# Side-chain requirements of a minibinder against Hfq

The target is Hfq, an RNA-binding protein from *Desulforudis audaxviator*.

Target sequence: MSKTQINLQDAFLNQLRKENIPVTIFLVNGFQLKGAVRGFDNFTVILESDGKQLMVYKHAISTVSPSRPVNTSATPEHRNVGQ

Starting minibinder, 94 residues: SPRVRISLAELLAVARARGVDVDDPETRAQARHMLRQLQRRASRADEMLRVLEEFRAIFELLKADEDALSPSEARGVRNGLLFVDALEEIVRAN

This is the structural model for those sequences.
């Protein structure tokens, strides 16, 4: 149970979710989706827009552009390595 | 395989022939974004065709969940598939 490397991508997504910051998600094919991050796991992000949810695979995402700055360095982890 | 470089004008011309309303500014912006992403990831014809298959697969997944898309997004998915077709045509004709 030792490995607890910070995943910067997940820390960023978690902060967007917690702060309910609207985002534009740029897909690797150049398409854009707008909404708010409602959840995510290792492979997917749930984006909500206009009351409807869309599941987006992380491998399809190029850039997540928040509508306002987000401070990901302040996302301490409850889980530093359990020594 | 040979190096390929595609201009936005060439993409728009082929897409117009395939029925895309390329006079719409939002549609032109989508073409520009897709072309930029393709050429960021590939410079050779065989690489481009592999990337375009990935582009297509992503649009097909969005299309399968189209009830979660706005009308503008749904139209963009349809145009995106036509842009993939146009890009494949250009790459194969190099």
């Amino acid at each position: 149970m030792s490995k607890t490397q910070i995943n910067l991508q997940d820390a960023f997504l978690n902060q967007l979710r917690k702060e309910n910051i609207p985002v534009t998600i740029f897909l690797v094919n150049g398409f854009q989706l707008k909404g708010a991050v409602r959840g995510f796991d290792n492979f997917t992000v749930i984006l909500e827009s206009d009351g409807k949810q869309l599941m987006v695979y992380k491998h399809a995402i190029s850039t997540v552009s928040p509508s306002r700055p987000v401070n990901t360095s302040a996302t301490p982890e409850h889980r530093n390595v359990g020594q | 395989s040979p190096r390929v470089r595609i201009s936005l004008a060439e993409l728009l011309a082929v897409a117009r022939a395939r029925g895309v309303d390329v006079d719409d500014p939002e549609t032109r912006a989508q073409a520009r974004h897709m072309l930029r992403q393709l050429q960021r990831r590939a410079s050779r014809a065989d690489e481009m065709l592999r990337v375009l298959e990935e582009f297509r697969a992503i649009f097909e997944l969005l299309k399968a969940d189209e009830d979660a898309l706005s009308p503008s997004e749904a139209r963009g998915v349809r145009n995106g598939l036509l842009f993939v077709d146009a890009l494949e045509e250009i790459v194969r004709a190099n």

The site on Hfq comprises strand residues, including F31, L54, M55 and Y57, a loop bearing V28 and N29, and the helical residues H59 and A60. The starting binder lays helix 3 across this surface, with further contacts from helices 2 and 4. All structures and binding effects described here are computed, not measured. Residues belong to the binder unless assigned to the target.

## 1. Mutant E54F, A68H

Together, E54F and A68H are expected to weaken the complex. On helix 3, F54 lies against target V28 and H59, where glutamate only grazes the valine. H68 trades alanine's packing on target L54 for a hydrogen bond to the target's Q53 backbone. Helix 2 loses contacts with target G30, F31 and Q32, which may outweigh the gains.

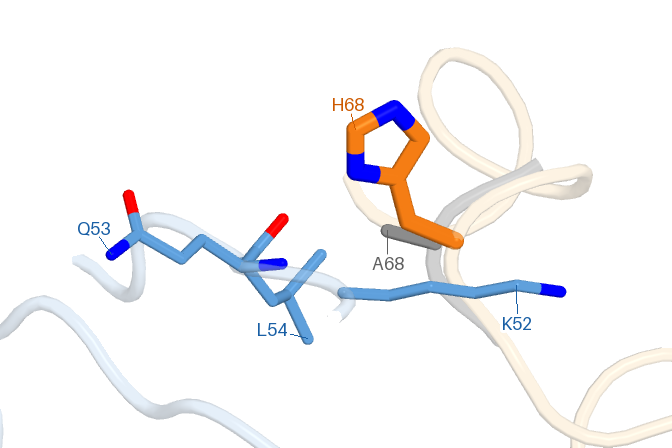
A68H beside target K52, Q53 and L54, with the old side chain gray, the new one orange and target residues blue. These views use one predicted model apiece and draw its polar contacts as dashes; some don't hold up in repeat predictions, and the text doesn't count them.

## 2. Mutant Q37M, F55T

The binder with Q37M and F55T is predicted to fall far short of the running best. Originally, Q37 on helix 2 touches target V28, and F55 on helix 3 covers target V28 and N29. The mutant cannot be placed reliably, so loss of aromatic packing is only a possible cause.

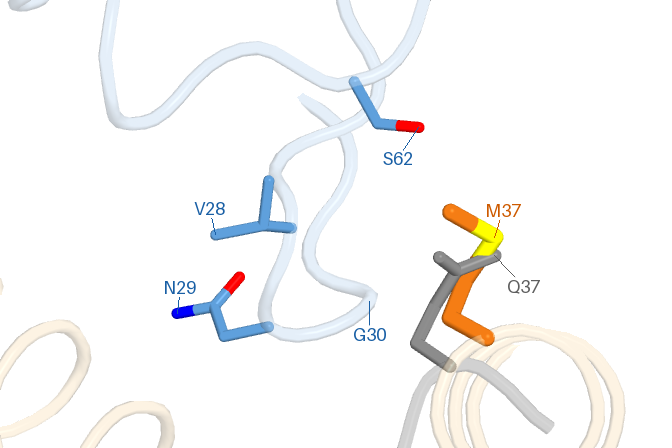
Q37M with target V28, N29, G30 and S62.

## 3. Mutant E54Y

Introducing E54Y gives a slight improvement in predicted binding. Whereas glutamate scarcely reaches target V28, tyrosine rests on target V28 and H59 and hydrogen-bonds to that histidine's backbone and side chain. A ring tipped with a hydroxyl plausibly suits this partly polar patch, although H33 loses its hydrogen bond to target Q32. The edit is carried forward.

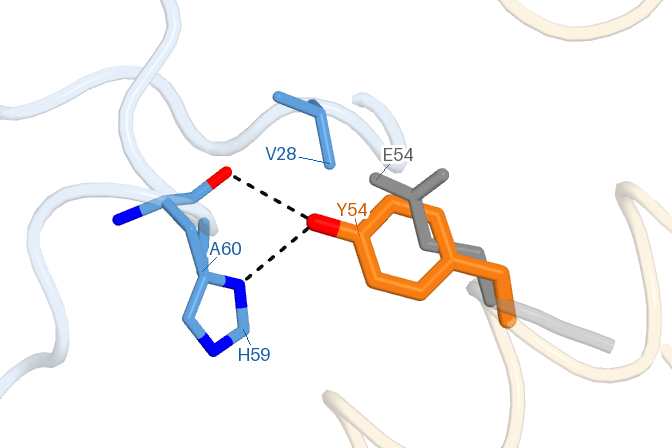
E54Y with target V28, H59 and A60.

## 4. Mutant T27V, Q30F

Of the running best and the T27V, Q30F mutant, the better predicted binder is by far the running best. Before these helix 2 edits, T27 has no stable target contact and Q30 leans on target F31. The more hydrophobic mutant has no dependable modelled pose, so contacts cannot explain the loss.

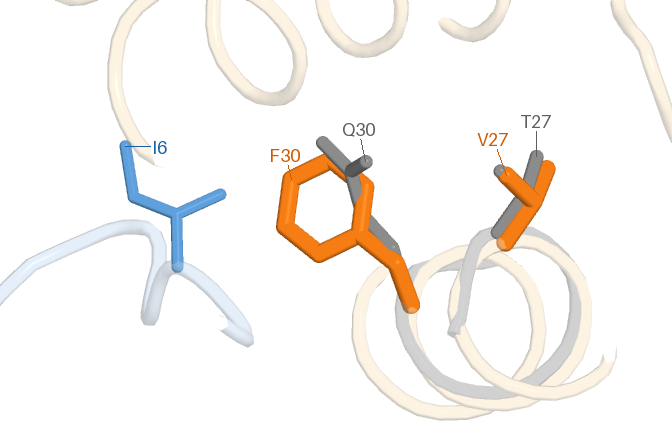
Q30F and T27V with target I6, the old binder laid onto the new pose.

## 5. Mutant F55Y

Following F55Y, the binder is predicted to bind much more weakly. Tyrosine keeps phenylalanine's contacts with target V28 and N29 and adds a hydrogen bond to the valine's backbone. However, L61 leaves target Y57 and L69 leaves target L54. Accommodating the hydroxyl may shift helix 3 at the expense of packing farther along.

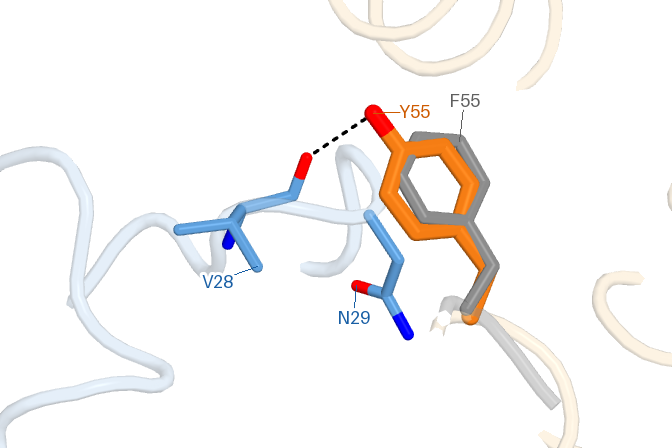
F55Y with target V28 and N29.

## 6. Mutant Q37N

If we introduce Q37N, we see much looser modelled binding. The shorter amide moves from target N29 to target V28, hydrogen-bonding to its backbone and to target S62. E26 gains a salt bridge to target K34, but H33, Y54 and I58 lose packing on target G30, V28 and N29, respectively. In this background, the new polar contacts apparently fail to compensate.

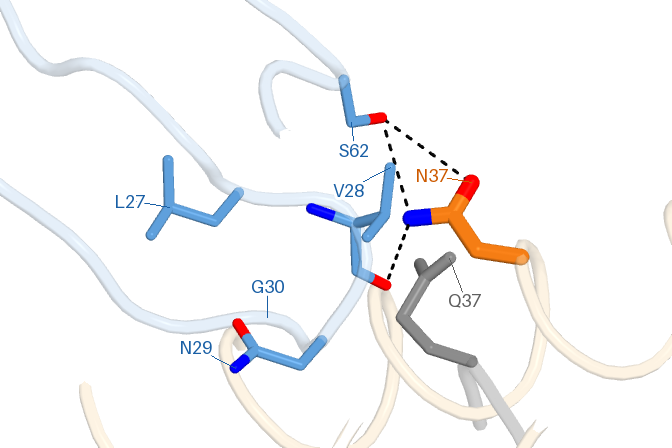
Q37N with target L27, V28, N29, G30 and S62.

## 7. Mutant L61H, D67S

The helix 3 edits L61H and D67S are expected to strengthen the complex. H61 keeps leucine's contact with target Y57 and adds a hydrogen bond to the target's M55 backbone. The S67 backbone bonds to target K52, which aspartate only brushes. Polar pairing along this target strand may explain the gain, though neither edit is tested alone. Both are carried forward.

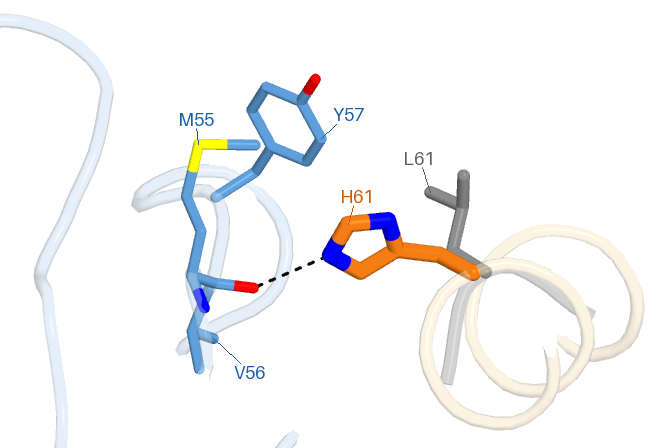
L61H with target M55, V56 and Y57.

## 8. Mutant Q30F, S67D

The binder with Q30F and S67D is predicted to underperform the running best by a wide margin. Beforehand, Q30 skims target F31 and the S67 backbone bonds to target K52; afterwards, the binder's placement is uncertain. Q30F also occurs in mutant 4, which casts suspicion on it without isolating its effect.

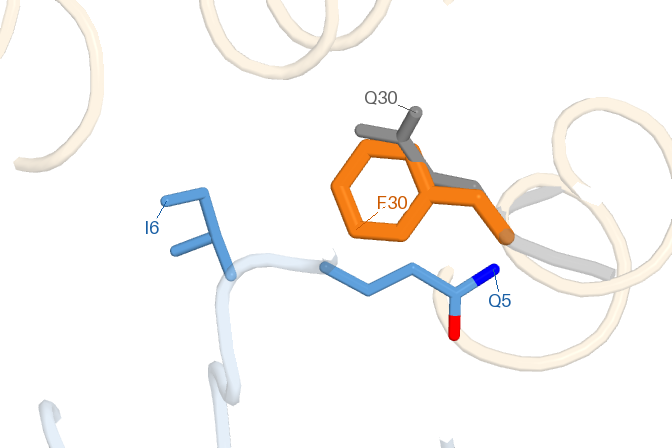
Q30F with target Q5 and I6, the old binder superimposed on the new pose.

## 9. Mutant L62M

Introducing L62M brings a steep decline in computed binding. Leucine, on helix 3, bridges target F31 and L54, whereas methionine keeps the latter but exchanges target F31 for target L33. The branched side chain probably fits this hydrophobic patch better than a longer, flexible one.

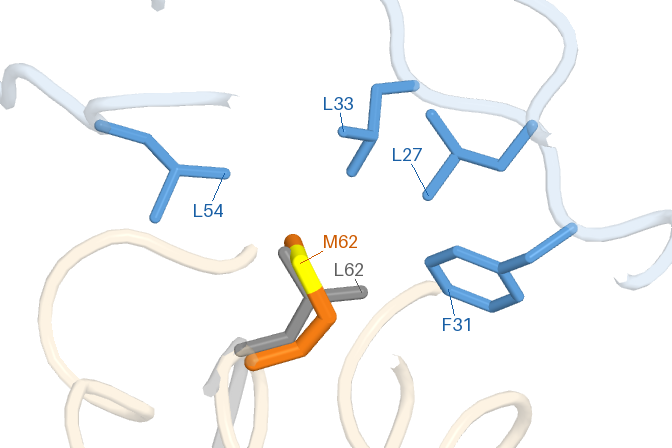
L62M with target L27, F31, L33 and L54.

## 10. Mutant S67W, A68F

Between the running best and the S67W, A68F mutant, the prediction strongly favors the running best. W67 loses the backbone hydrogen bond to target K52, and F68 lies against target K52 and Q53 instead of target L54. E73 also loses its bond to the target's K34 backbone. The end of helix 3 seems poorly suited to this much bulk.

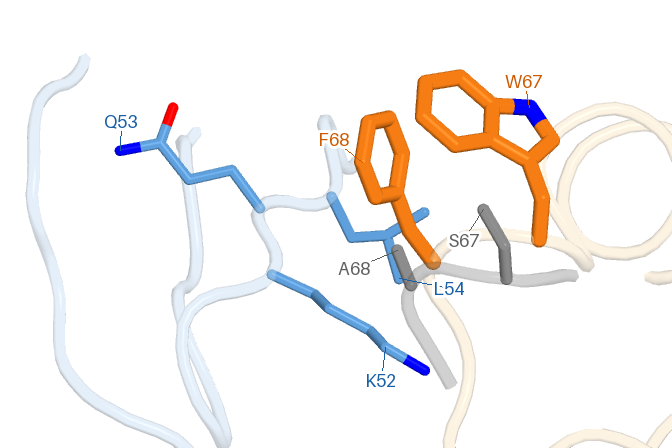
A68F and S67W with target K52, Q53 and L54.

## 11. Mutant G76L, V77A

After G76L and V77A on helix 4, the binder is expected to bind more weakly. L76 contacts target F31, which glycine hardly reaches, and A77 retains valine's contact with that ring. Elsewhere, L62 leaves target L54, and hydrogen bonds to target K52 and K34 disappear. Redistributing bulk here may unsettle the neighboring contacts.

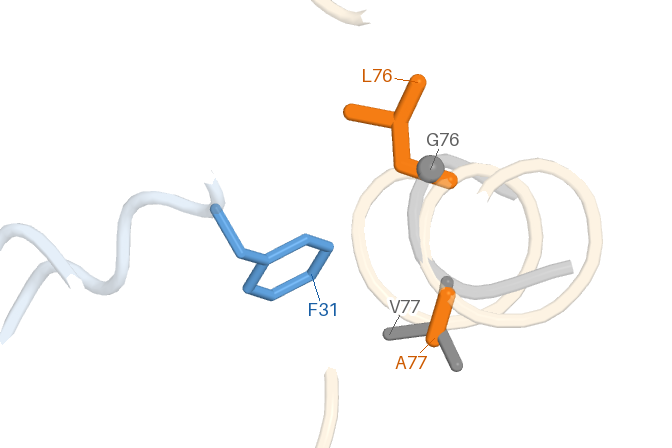
V77A and G76L with target F31.

## 12. Mutant H61I

If we make the H61I edit, predicted binding becomes far looser. Isoleucine keeps neither histidine's hydrogen bond to the target's M55 backbone nor its packing against target Y57. D65 and A68 also part from target L54, suggesting that in this background histidine helps hold helix 3 against the strand.

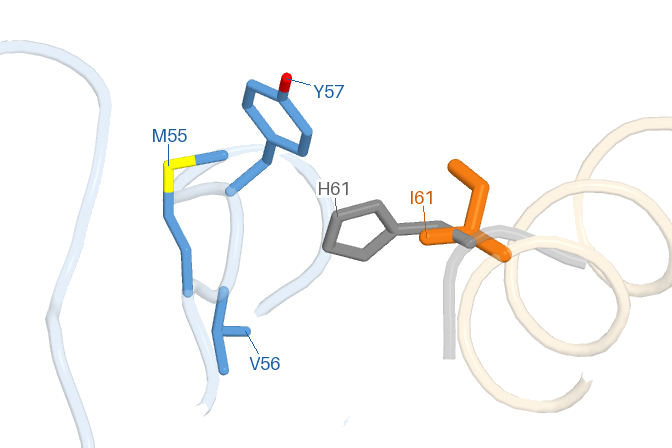
H61I with target M55, V56 and Y57.

## 13. Mutant A68W, V77Y

A68W with V77Y is expected to weaken the complex greatly. W68 engages target K52 in place of target L54, while Y77, like valine, touches target F31. L62 loses both target F31 and L54, so the larger rings may prop the binder away from its hydrophobic footing.

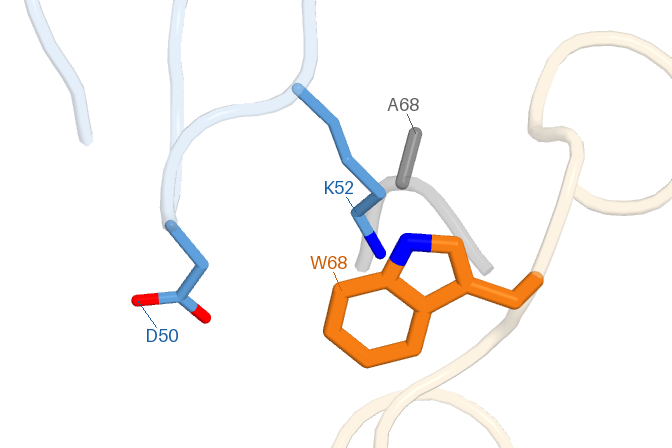
A68W with target D50 and K52, the old binder overlaid on the new pose.

## 14. Mutant Y54E

The binder with Y54E roughly matches the running best in predicted binding. Glutamate gives up tyrosine's packing and its hydrogen bonds to target H59, retaining only a glancing contact with target V28. The contacts do not explain why this costs so little, but the gain in mutant 3 is itself slight. Y54 stays.

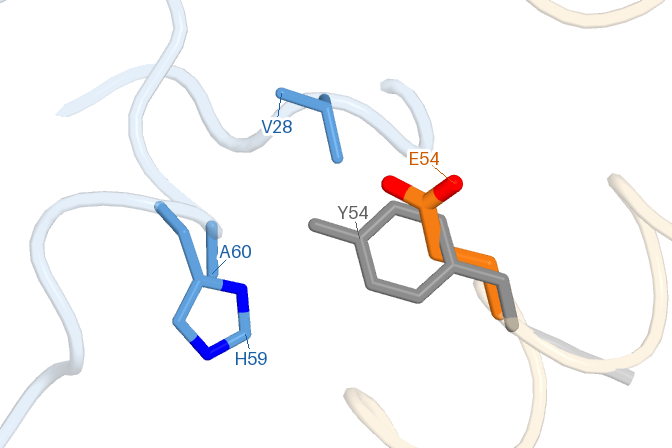
Y54E with target V28, H59 and A60.

## 15. Mutant D65V

Introducing D65V produces a decline in modelled binding. Both side chains reach target L54 from helix 3, but with valine, H61 loses its packing on target Y57 and A68 leaves target L54. Branching close to the backbone may disturb how the helix sits.

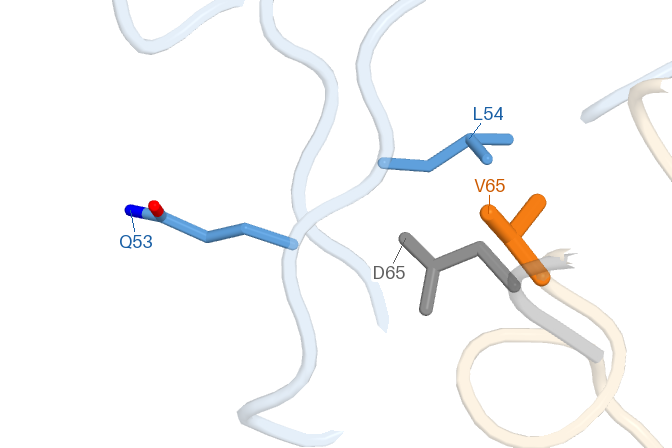
D65V with target Q53 and L54.

## 16. Mutant Y54E, H61N

Of the running best and the Y54E, H61N mutant, the stronger predicted binder is the running best. E54 again loses hold of target H59, and N61 keeps none of histidine's contacts with target M55 and Y57. Since Y54E alone is about neutral, H61N is the likelier cause, perhaps because asparagine lacks the ring's reach.

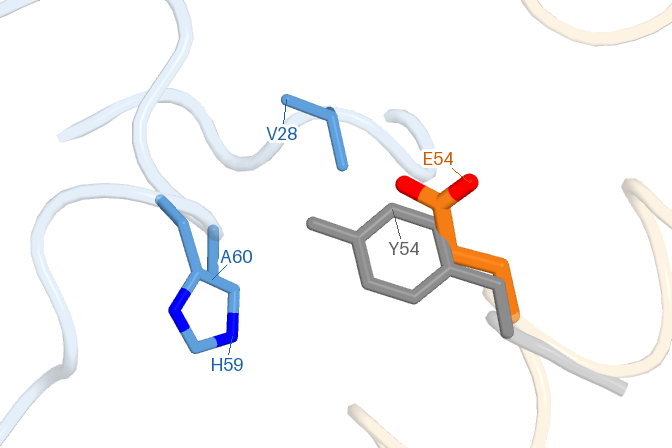
Y54E beside target V28, H59 and A60.

## 17. Mutant Q37N, D65Q

Following Q37N and D65Q, the binder is predicted to bind more strongly. N37 exchanges packing on target N29 for a hydrogen bond to the target's V28 backbone. Q65 keeps aspartate's contact with target L54 and extends to target M55, touching it and bonding to its backbone. H33, I58 and L69 regain packing.

Q37N alone is strongly unfavorable in mutant 6, so glutamine's reach at position 65 is an attractive explanation, but the backgrounds differ and D65Q is not tested alone. Both edits are carried forward.

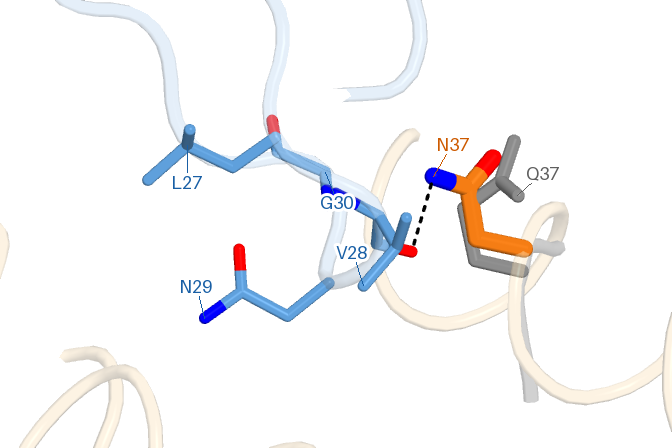
Q37N with target L27, V28, N29 and G30.

## 18. Mutant H33Q, H61I

H33Q and H61I are expected to leave the complex essentially unchanged. Q33 on helix 2 rests on target G30, as histidine does. I61 loses the hydrogen bond to target M55 but, unlike in mutant 12, stays against target Y57. Q65 may now secure the helix to that strand, although H33Q could also contribute. Neither edit is kept.

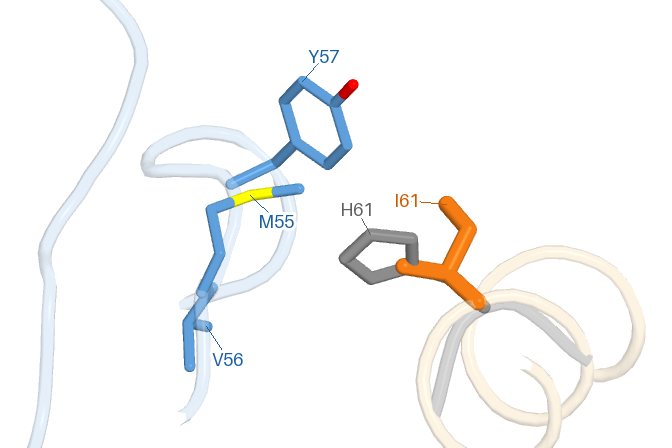
H61I beside target M55, V56 and Y57.

## The final design and what Hfq asks of a binder

The best design overall is mutant 17, which carries Q37N, E54Y, L61H, D65Q and D67S and is predicted to bind far better than the start, with a confidently modelled interface.

Final sequence: SPRVRISLAELLAVARARGVDVDDPETRAQARHMLRNLQRRASRADEMLRVLEYFRAIFEHLKAQESALSPSEARGVRNGLLFVDALEEIVRAN

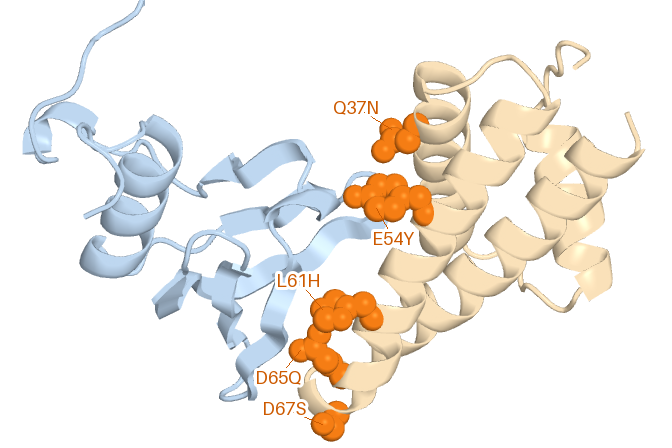
The final complex, with the target pale blue, the binder pale orange and side chains that differ from the start as orange spheres.

The predictions favor a closely fitted hydrophobic face on helix 3. F55, I58 and F59 cover the target's V28–N29 loop, L62 bridges target F31 and L54, and a small A68 sits against target L54, with V77 reaching target F31 from helix 4. Phenylalanine at 55 and leucine at 62 appear especially important, since even conservative replacements sharply reduce predicted binding.

Around this core, the predictions favor polar side chains that reach the target backbone: histidine at 61, and glutamine at 65 together with asparagine at 37. The value of H61 and N37 appears to depend on the surrounding sequence, and tyrosine at 54 adds little at most. The predictions disfavor valine at 65 and the tested combinations that put phenylalanine at 30, place rings at 67 or 68, or resize positions 76 and 77. An added hydrogen bond is no assurance of better predicted binding when packing is lost elsewhere.